The binder covered a largely helical face of a bacterial NADH-quinone oxidoreductase subunit E, where aliphatic and aromatic side chains lie among charged ones, and reached onto the neighbouring loops and strands.

Target sequence: MEVTKQVLSESIKEKIKAEVSKYPSGEAALLPALYIVQDDLGYISPESVDGISELLKIPSSKITGVSTFYSMFNNKPVGKYLLQLCTSISCYLAGSDELFEYISKKLKINAGETTPDGKFTLMKVECLASCGTAPVLQINNDYHENMTIEKVDELLKKLS

The starting design was a minibinder of 91 residues: GRLYEATASRRDSDGDLVRVTARFRASDADLADLLRGPMPIRDVSVERAPRPYQAMAYAFATPEGLAVQAMLRDRGRWVPVEVVPAREIAN

This is the structural model for those sequences.
Amino acid sequence: MEVTKQVLSESIKEKIKAEVSKYPSGEAALLPALYIVQDDLGYISPESVDGISELLKIPSSKITGVSTFYSMFNNKPVGKYLLQLCTSISCYLAGSDELFEYISKKLKINAGETTPDGKFTLMKVECLASCGTAPVLQINNDYHENMTIEKVDELLKKLS
Amino acid sequence: GRLYEATASRRDSDGDLVRVTARFRASDADLADLLRGPMPIRDVSVERAPRPYQAMAYAFATPEGLAVQAMLRDRGRWVPVEVVPAREIAN
């Protein structure tokens, strides 16, 4: 498997600089900057940490401390579409386990795995929503509420 | 160590006012380490919310003292909340 985008592209550097300008300091912009990187690369690579360090003037070890503390940041490569299914008690009662098993069987992958074509990664996550909108499936930054097997099929067909 | 608190707020995508409160302890060593870069905060809570929200925050040093940047998860997207000063509070 080839590792791509080992350094921040010029386009992404400009996006981070523009975002940083909205804050009183580089430190204040760290989480927004990490989010911009993850939105582009899919994960926080060591090379991207070095790029953020240069742009924000924050030591790389401090950046890594933040990126590894919060579970929202991916520290390993993920597929083009990261499927995160809520497994809280409210989502469980609304049928999230059945949805998970359906997706797992359809894509032929287990939790934490990526499809062979690199398109989908499937994960279980702690509750992302209130019990009024369960079950919730998040695809990258898109939050899908009141999920059913039919809605999952429609989404996966569109993303295939 | 000393106990600090910061509260920041923003309106979410539905127009509701959401408050994020972060609390952290910092020893003298932690305060010195904060001069070299930000520190994540574990104790982060959300108030005045129509529904549960996820939040995160980190502390950092400024010339005026300690400050906190918080992030709020609004319908699947992490959005920044205002940067606010952290204030030392009584135990």

All structures and changes in binding described here were computed, and none was measured. Each variant was built on the running best and compared with it, beginning with the starting design.

The binder mutation R73->M was predicted to be neutral. The arginine, in strand 5, had hydrogen-bonded to target Q138, whereas methionine only grazed target L128 and Q138. That hydrogen bond therefore seemed dispensable. The starting design remained the running best.

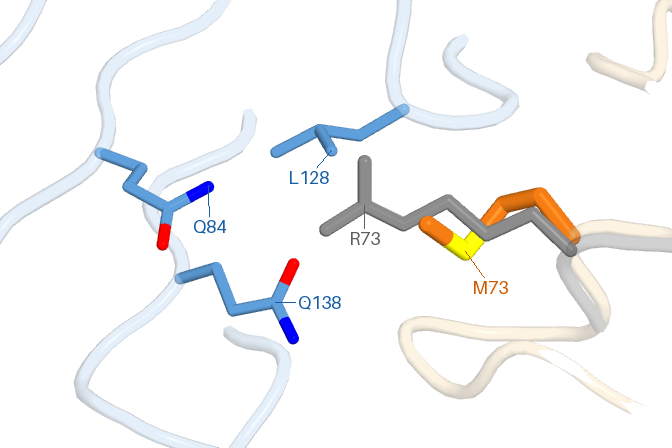
R73->M beside target Q84, L128 and Q138, with the old side chain in gray, the new one in orange and target residues in blue. Throughout, dashed lines are the polar contacts of just the one model drawn; the description keeps to bonds found in a majority of the models.

With F60->R + R73->N, predicted affinity decreased. Binder F60, in strand 4, had rested against target E27 and A28, and R73 had bonded to target Q138. The variant could not be placed reliably on the target, so its contacts were unknown, and the two mutations could not be judged separately. Neither was kept.

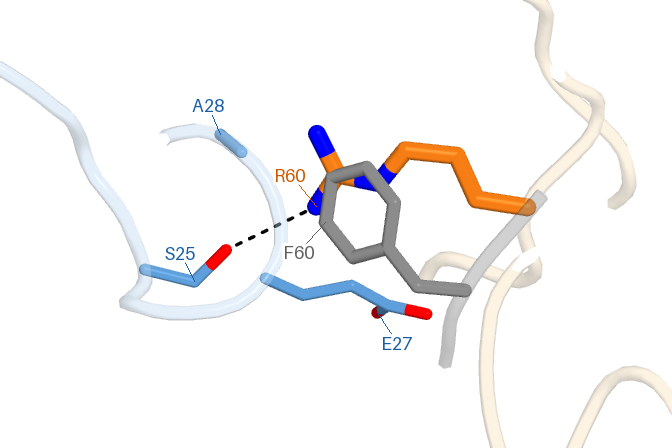
F60->R near target S25, E27 and A28.

D33->K was predicted to weaken binding. The aspartate in binder helix 1 had formed a salt bridge with target K62, which the new lysine scarcely reached. Binder V83 also lost its contact with target P24. Turning an attractive charge pair into two positive charges was the likely cost, and D33 stayed.

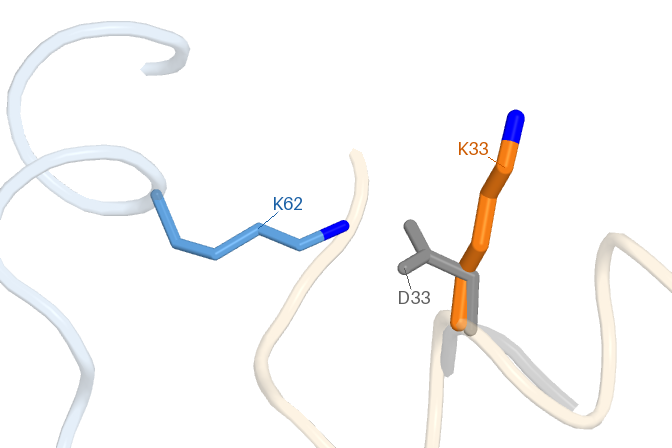
D33->K and target K62.

I41->F left the modelled interaction about as strong as before. This binder loop residue hydrogen-bonded to target Y70 through the backbone with either side chain, which probably explained the tolerance. The ring added no contact, binder V83 came away from target P24, and the mutation was not adopted.

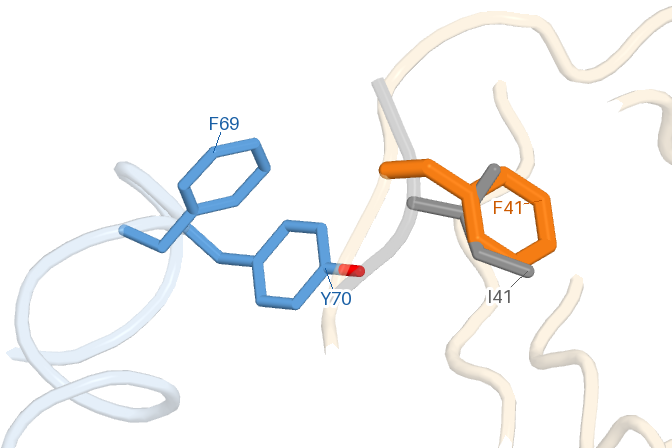
I41->F alongside target F69 and Y70.

For G37->Y + R73->W, predicted affinity decreased sharply. Binder G37 had been a loop residue just brushing target K62, while R73 had supplied the bond to target Q138. No dependable binding arrangement emerged. Either large ring might have crowded the interface, or the loop might have needed glycine's flexibility, but the pair did not distinguish these possibilities and was discarded.

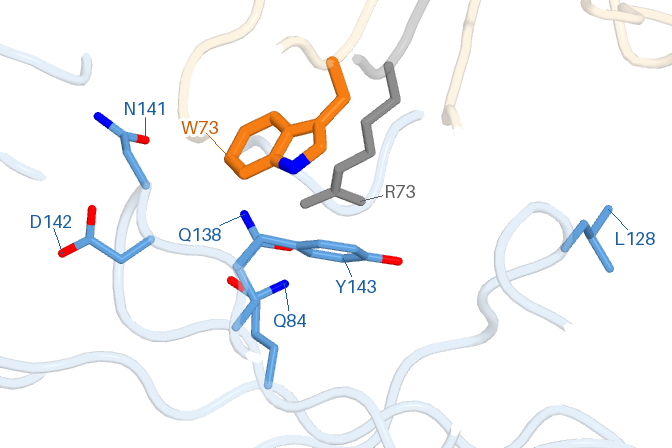
R73->W among target Q84, L128, Q138, N141, D142 and Y143.

P80->Y was predicted to be strongly deleterious and was dropped. The proline, in binder strand 6, had made only glancing contact with target Y23, and the variant's position on the target was uncertain. So slight a contact did not explain the loss. Proline may have held the local backbone in shape, or tyrosine may have been too large for the space.

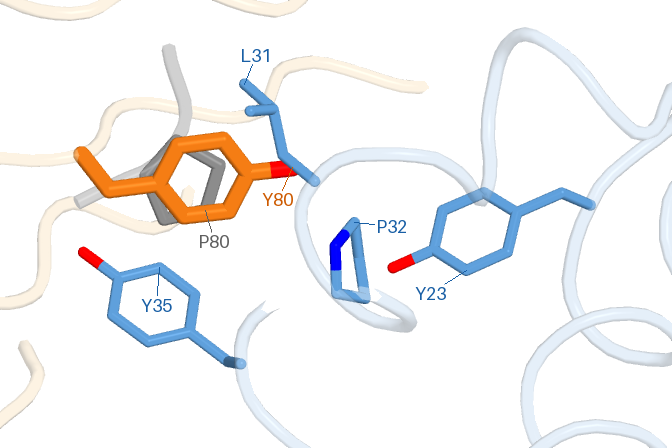
P80->Y with target Y23, L31, P32 and Y35.

The modelled interaction got much weaker with F60->H + R77->V. Binder F60 had lain against target E27 and A28, and R77, in strand 6, against target N141. The model found no convincing placement for the variant. A more polar ring at 60 or a short, branched side chain at 77 could have been responsible, and both original residues were retained.

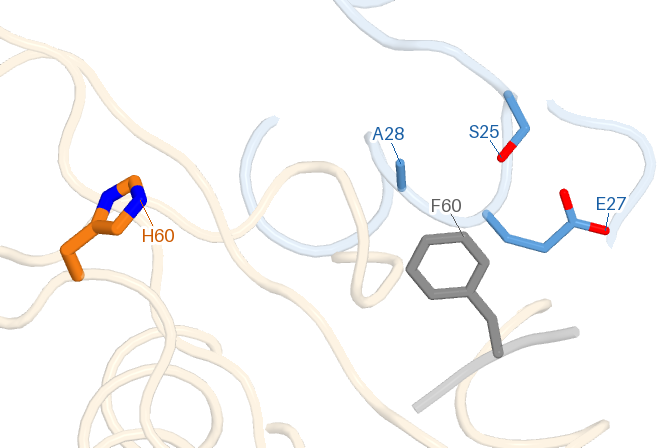
F60->H near target S25, E27 and A28, with the variant laid onto the earlier design's pose.

R77->K made no appreciable difference to predicted affinity. Arginine had leaned on target N141, while lysine only skimmed target Y35 and N141. Another long, positive side chain was apparently an adequate substitute, even with looser contact. The running best was unchanged.

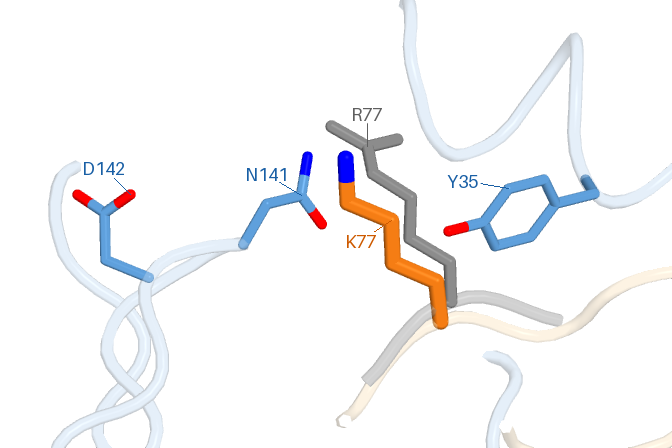
R77->K next to target Y35, N141 and D142.

Q69->M was predicted to strengthen binding. The glutamine in binder strand 5 had hardly reached target Y23 and A28, but methionine settled against target Y23 and P32. Binder G37 also gained a backbone hydrogen bond to target K62. A flexible, nonpolar side chain plausibly suited the tyrosine and proline rings better than an amide did. This variant became the running best.

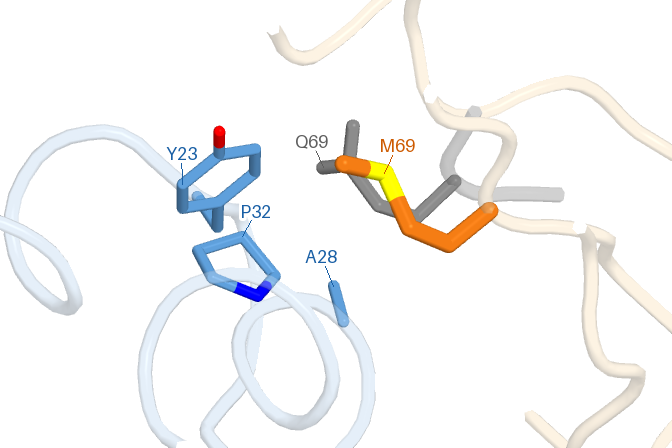
Q69->M with target Y23, A28 and P32.

F60->R + M69->Q produced a large decrease in predicted affinity and was rejected. Binder F60 had covered target E27 and A28, and M69 had covered target Y23 and P32; the variant had no trustworthy pose. Because the reversion at 69 undid the earlier gain, this was simply the starting design carrying F60->R. Arginine at 60 thus appeared sufficient to unsettle the complex, despite the nearby negative charge of target E27.

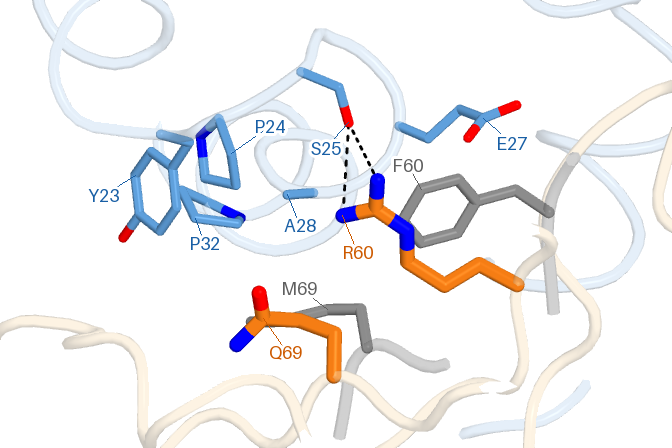
F60->R + M69->Q beside target Y23, P24, S25, E27, A28 and P32.

With M71->Y, the modelled interaction got weaker. Both side chains at this strand 5 position sat against target L31 and P32, so the losses lay elsewhere. Binder I41 lost its backbone hydrogen bond to target Y70, binder Y58 left target L30, and binder M69 left target P32. The rigid ring probably displaced its surroundings where methionine could adapt to them. M71 was kept.

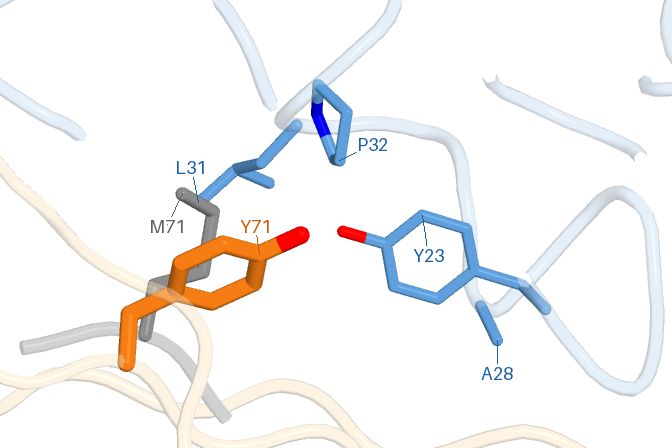
M71->Y against target Y23, A28, L31 and P32.

R73->P was predicted to be deleterious. In the running best, the arginine lay against target L128 and hydrogen-bonded to target Q138, whereas proline made no lasting contact. Since methionine had been tolerated with little contact, the likelier problem was proline itself, which lacks a backbone NH and fits poorly in a strand. It was not carried forward.

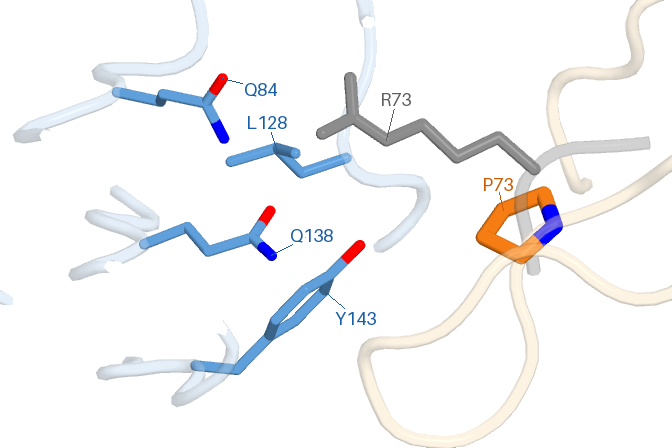
R73->P near target Q84, L128, Q138 and Y143.

Predicted affinity held roughly steady with Y53->F + R73->Q. Binder loop residue 53 stayed at the fringe of the interface, trading a faint contact with target C127 for one with target L128. Glutamine at 73 preserved the hydrogen bond to target Q138, though not the packing on L128. This agreed with a positive charge being unnecessary there, but the pair did not displace the running best.

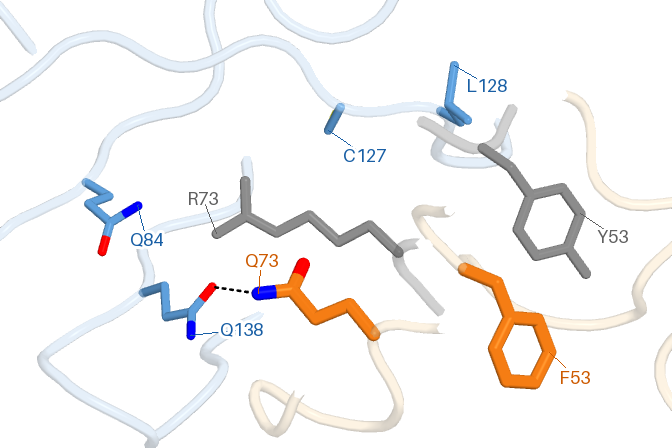
R73->Q + Y53->F with target Q84, C127, L128 and Q138.

D33->Q was predicted to be neutral and was not taken up. The salt bridge with target K62 gave way to hydrogen bonding with the same residue, including through the backbone, while binder G37 lost its own bond to K62. Together with D33->K, this suggested that the target lysine accepted an uncharged polar partner but disfavored another positive charge.

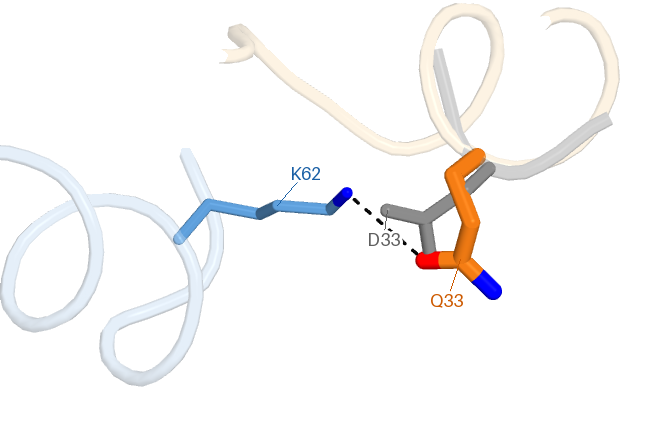
D33->Q and target K62.

With Y58->N, predicted affinity increased. The tyrosine in binder strand 4 had hydrogen-bonded to the backbone of target E27, A28 and L30, and had pressed against those residues and L31. Asparagine gave up those bonds and touched target L31 and V66. Meanwhile, binder P38 gained contact with target L30, binder M69 reached target A28, and binder W78 formed a backbone hydrogen bond to target Y35. The smaller residue may have let the surrounding surfaces seat more closely, outweighing the tyrosine's own interactions. N58 joined M69 in the running best.

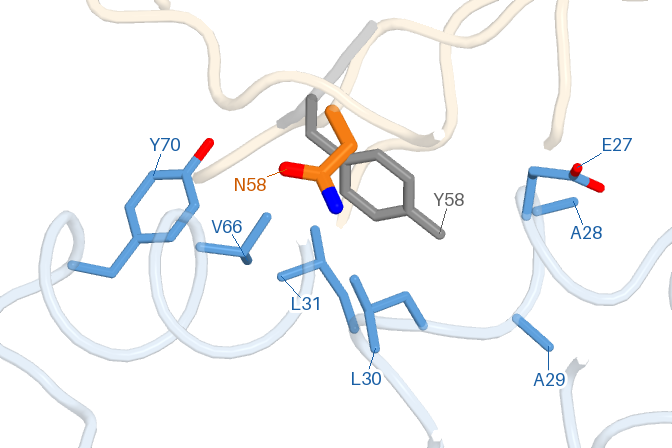
Y58->N among target E27, A28, A29, L30, L31, V66 and Y70.

N58->K + F60->S was predicted to weaken binding greatly. Binder N58 had nestled against target L31 and V66, and F60 against target E27 and A28. The variant's docking was too uncertain to interpret. A charge beside nonpolar residues and the removal of the phenyl ring were both plausible causes, and the pair was set aside.

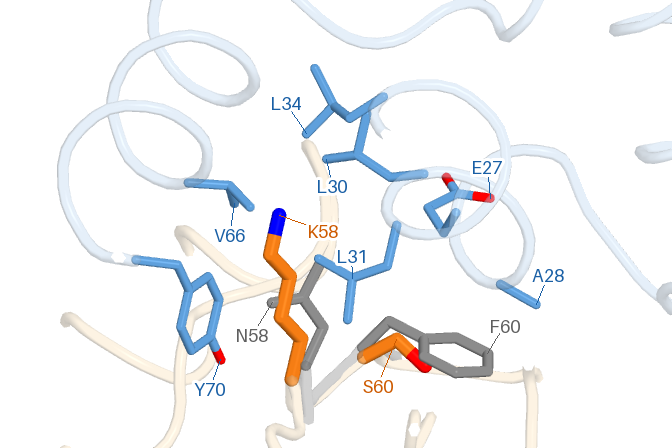
N58->K + F60->S near target E27, A28, L30, L31, L34, V66 and Y70, with the variant laid onto the earlier design's pose.

D16->R + M56->I was predicted to be beneficial. Binder position 16, in strand 2, had no persistent target contact before or after. In strand 4, isoleucine met the same target residues as methionine had: L31, Y70, M72 and F73. Contacts were gained elsewhere, including binder R51 with target S130 and binder M71 with target Y35. Isoleucine might have stiffened the strand while still filling the hydrophobic site, or the charge reversal might have acted indirectly, but neither was tested alone. Both entered the running best.

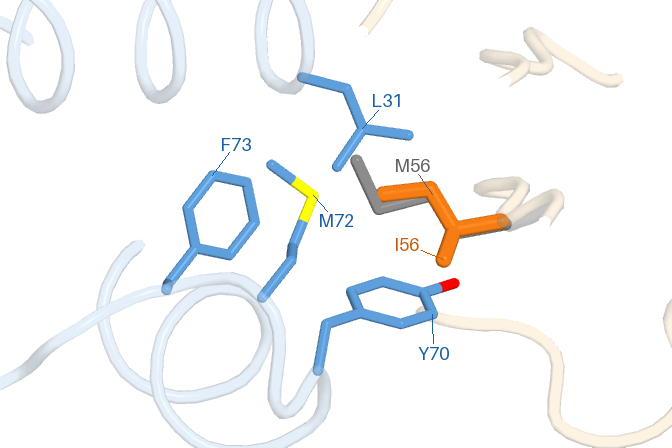
M56->I against target L31, Y70, M72 and F73.

The best design overall carried D16->R + M56->I + Y58->N + Q69->M. Its predicted binding was far stronger than that of the starting design, and its interface was modelled with confidence.

Final sequence: GRLYEATASRRDSDGRLVRVTARFRASDADLADLLRGPMPIRDVSVERAPRPYQAIANAFATPEGLAVMAMLRDRGRWVPVEVVPAREIAN

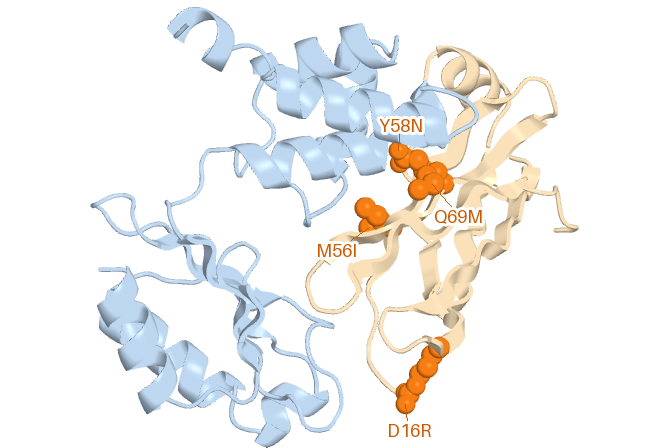
The whole final complex, with the target in pale blue, the binder in pale orange and the side chains that differ from the start as orange spheres.

For this target, the predictions favored a well-fitted, mostly nonpolar centre. Binder I56 occupied the patch formed by target L31, Y70, M72 and F73. Flexible methionines at binder 69 and 71 covered target Y23, A28, L31, P32 and Y35 between them, and a compact asparagine at binder 58 did better than tyrosine beside target L31 and V66. Phenylalanine appeared worth keeping at binder 60, over target E27 and A28: every variant replacing it had weaker predicted binding, although each carried a second mutation. Binder P38, P40 and W78 added packing, and I41 and A57 made backbone hydrogen bonds to target Y70.

The polar edge allowed more choice. The predictions favored an acid or amide at binder 33, facing target K62, and accepted arginine, methionine or glutamine at binder 73, near target Q138. Arginine or lysine served at binder 77, where the final arginine formed a salt bridge with target D39; binder R75 formed another with target E145. The predictions argued against a positive charge at binder 33 or 60, proline at 73, and tyrosine at 71 or 80.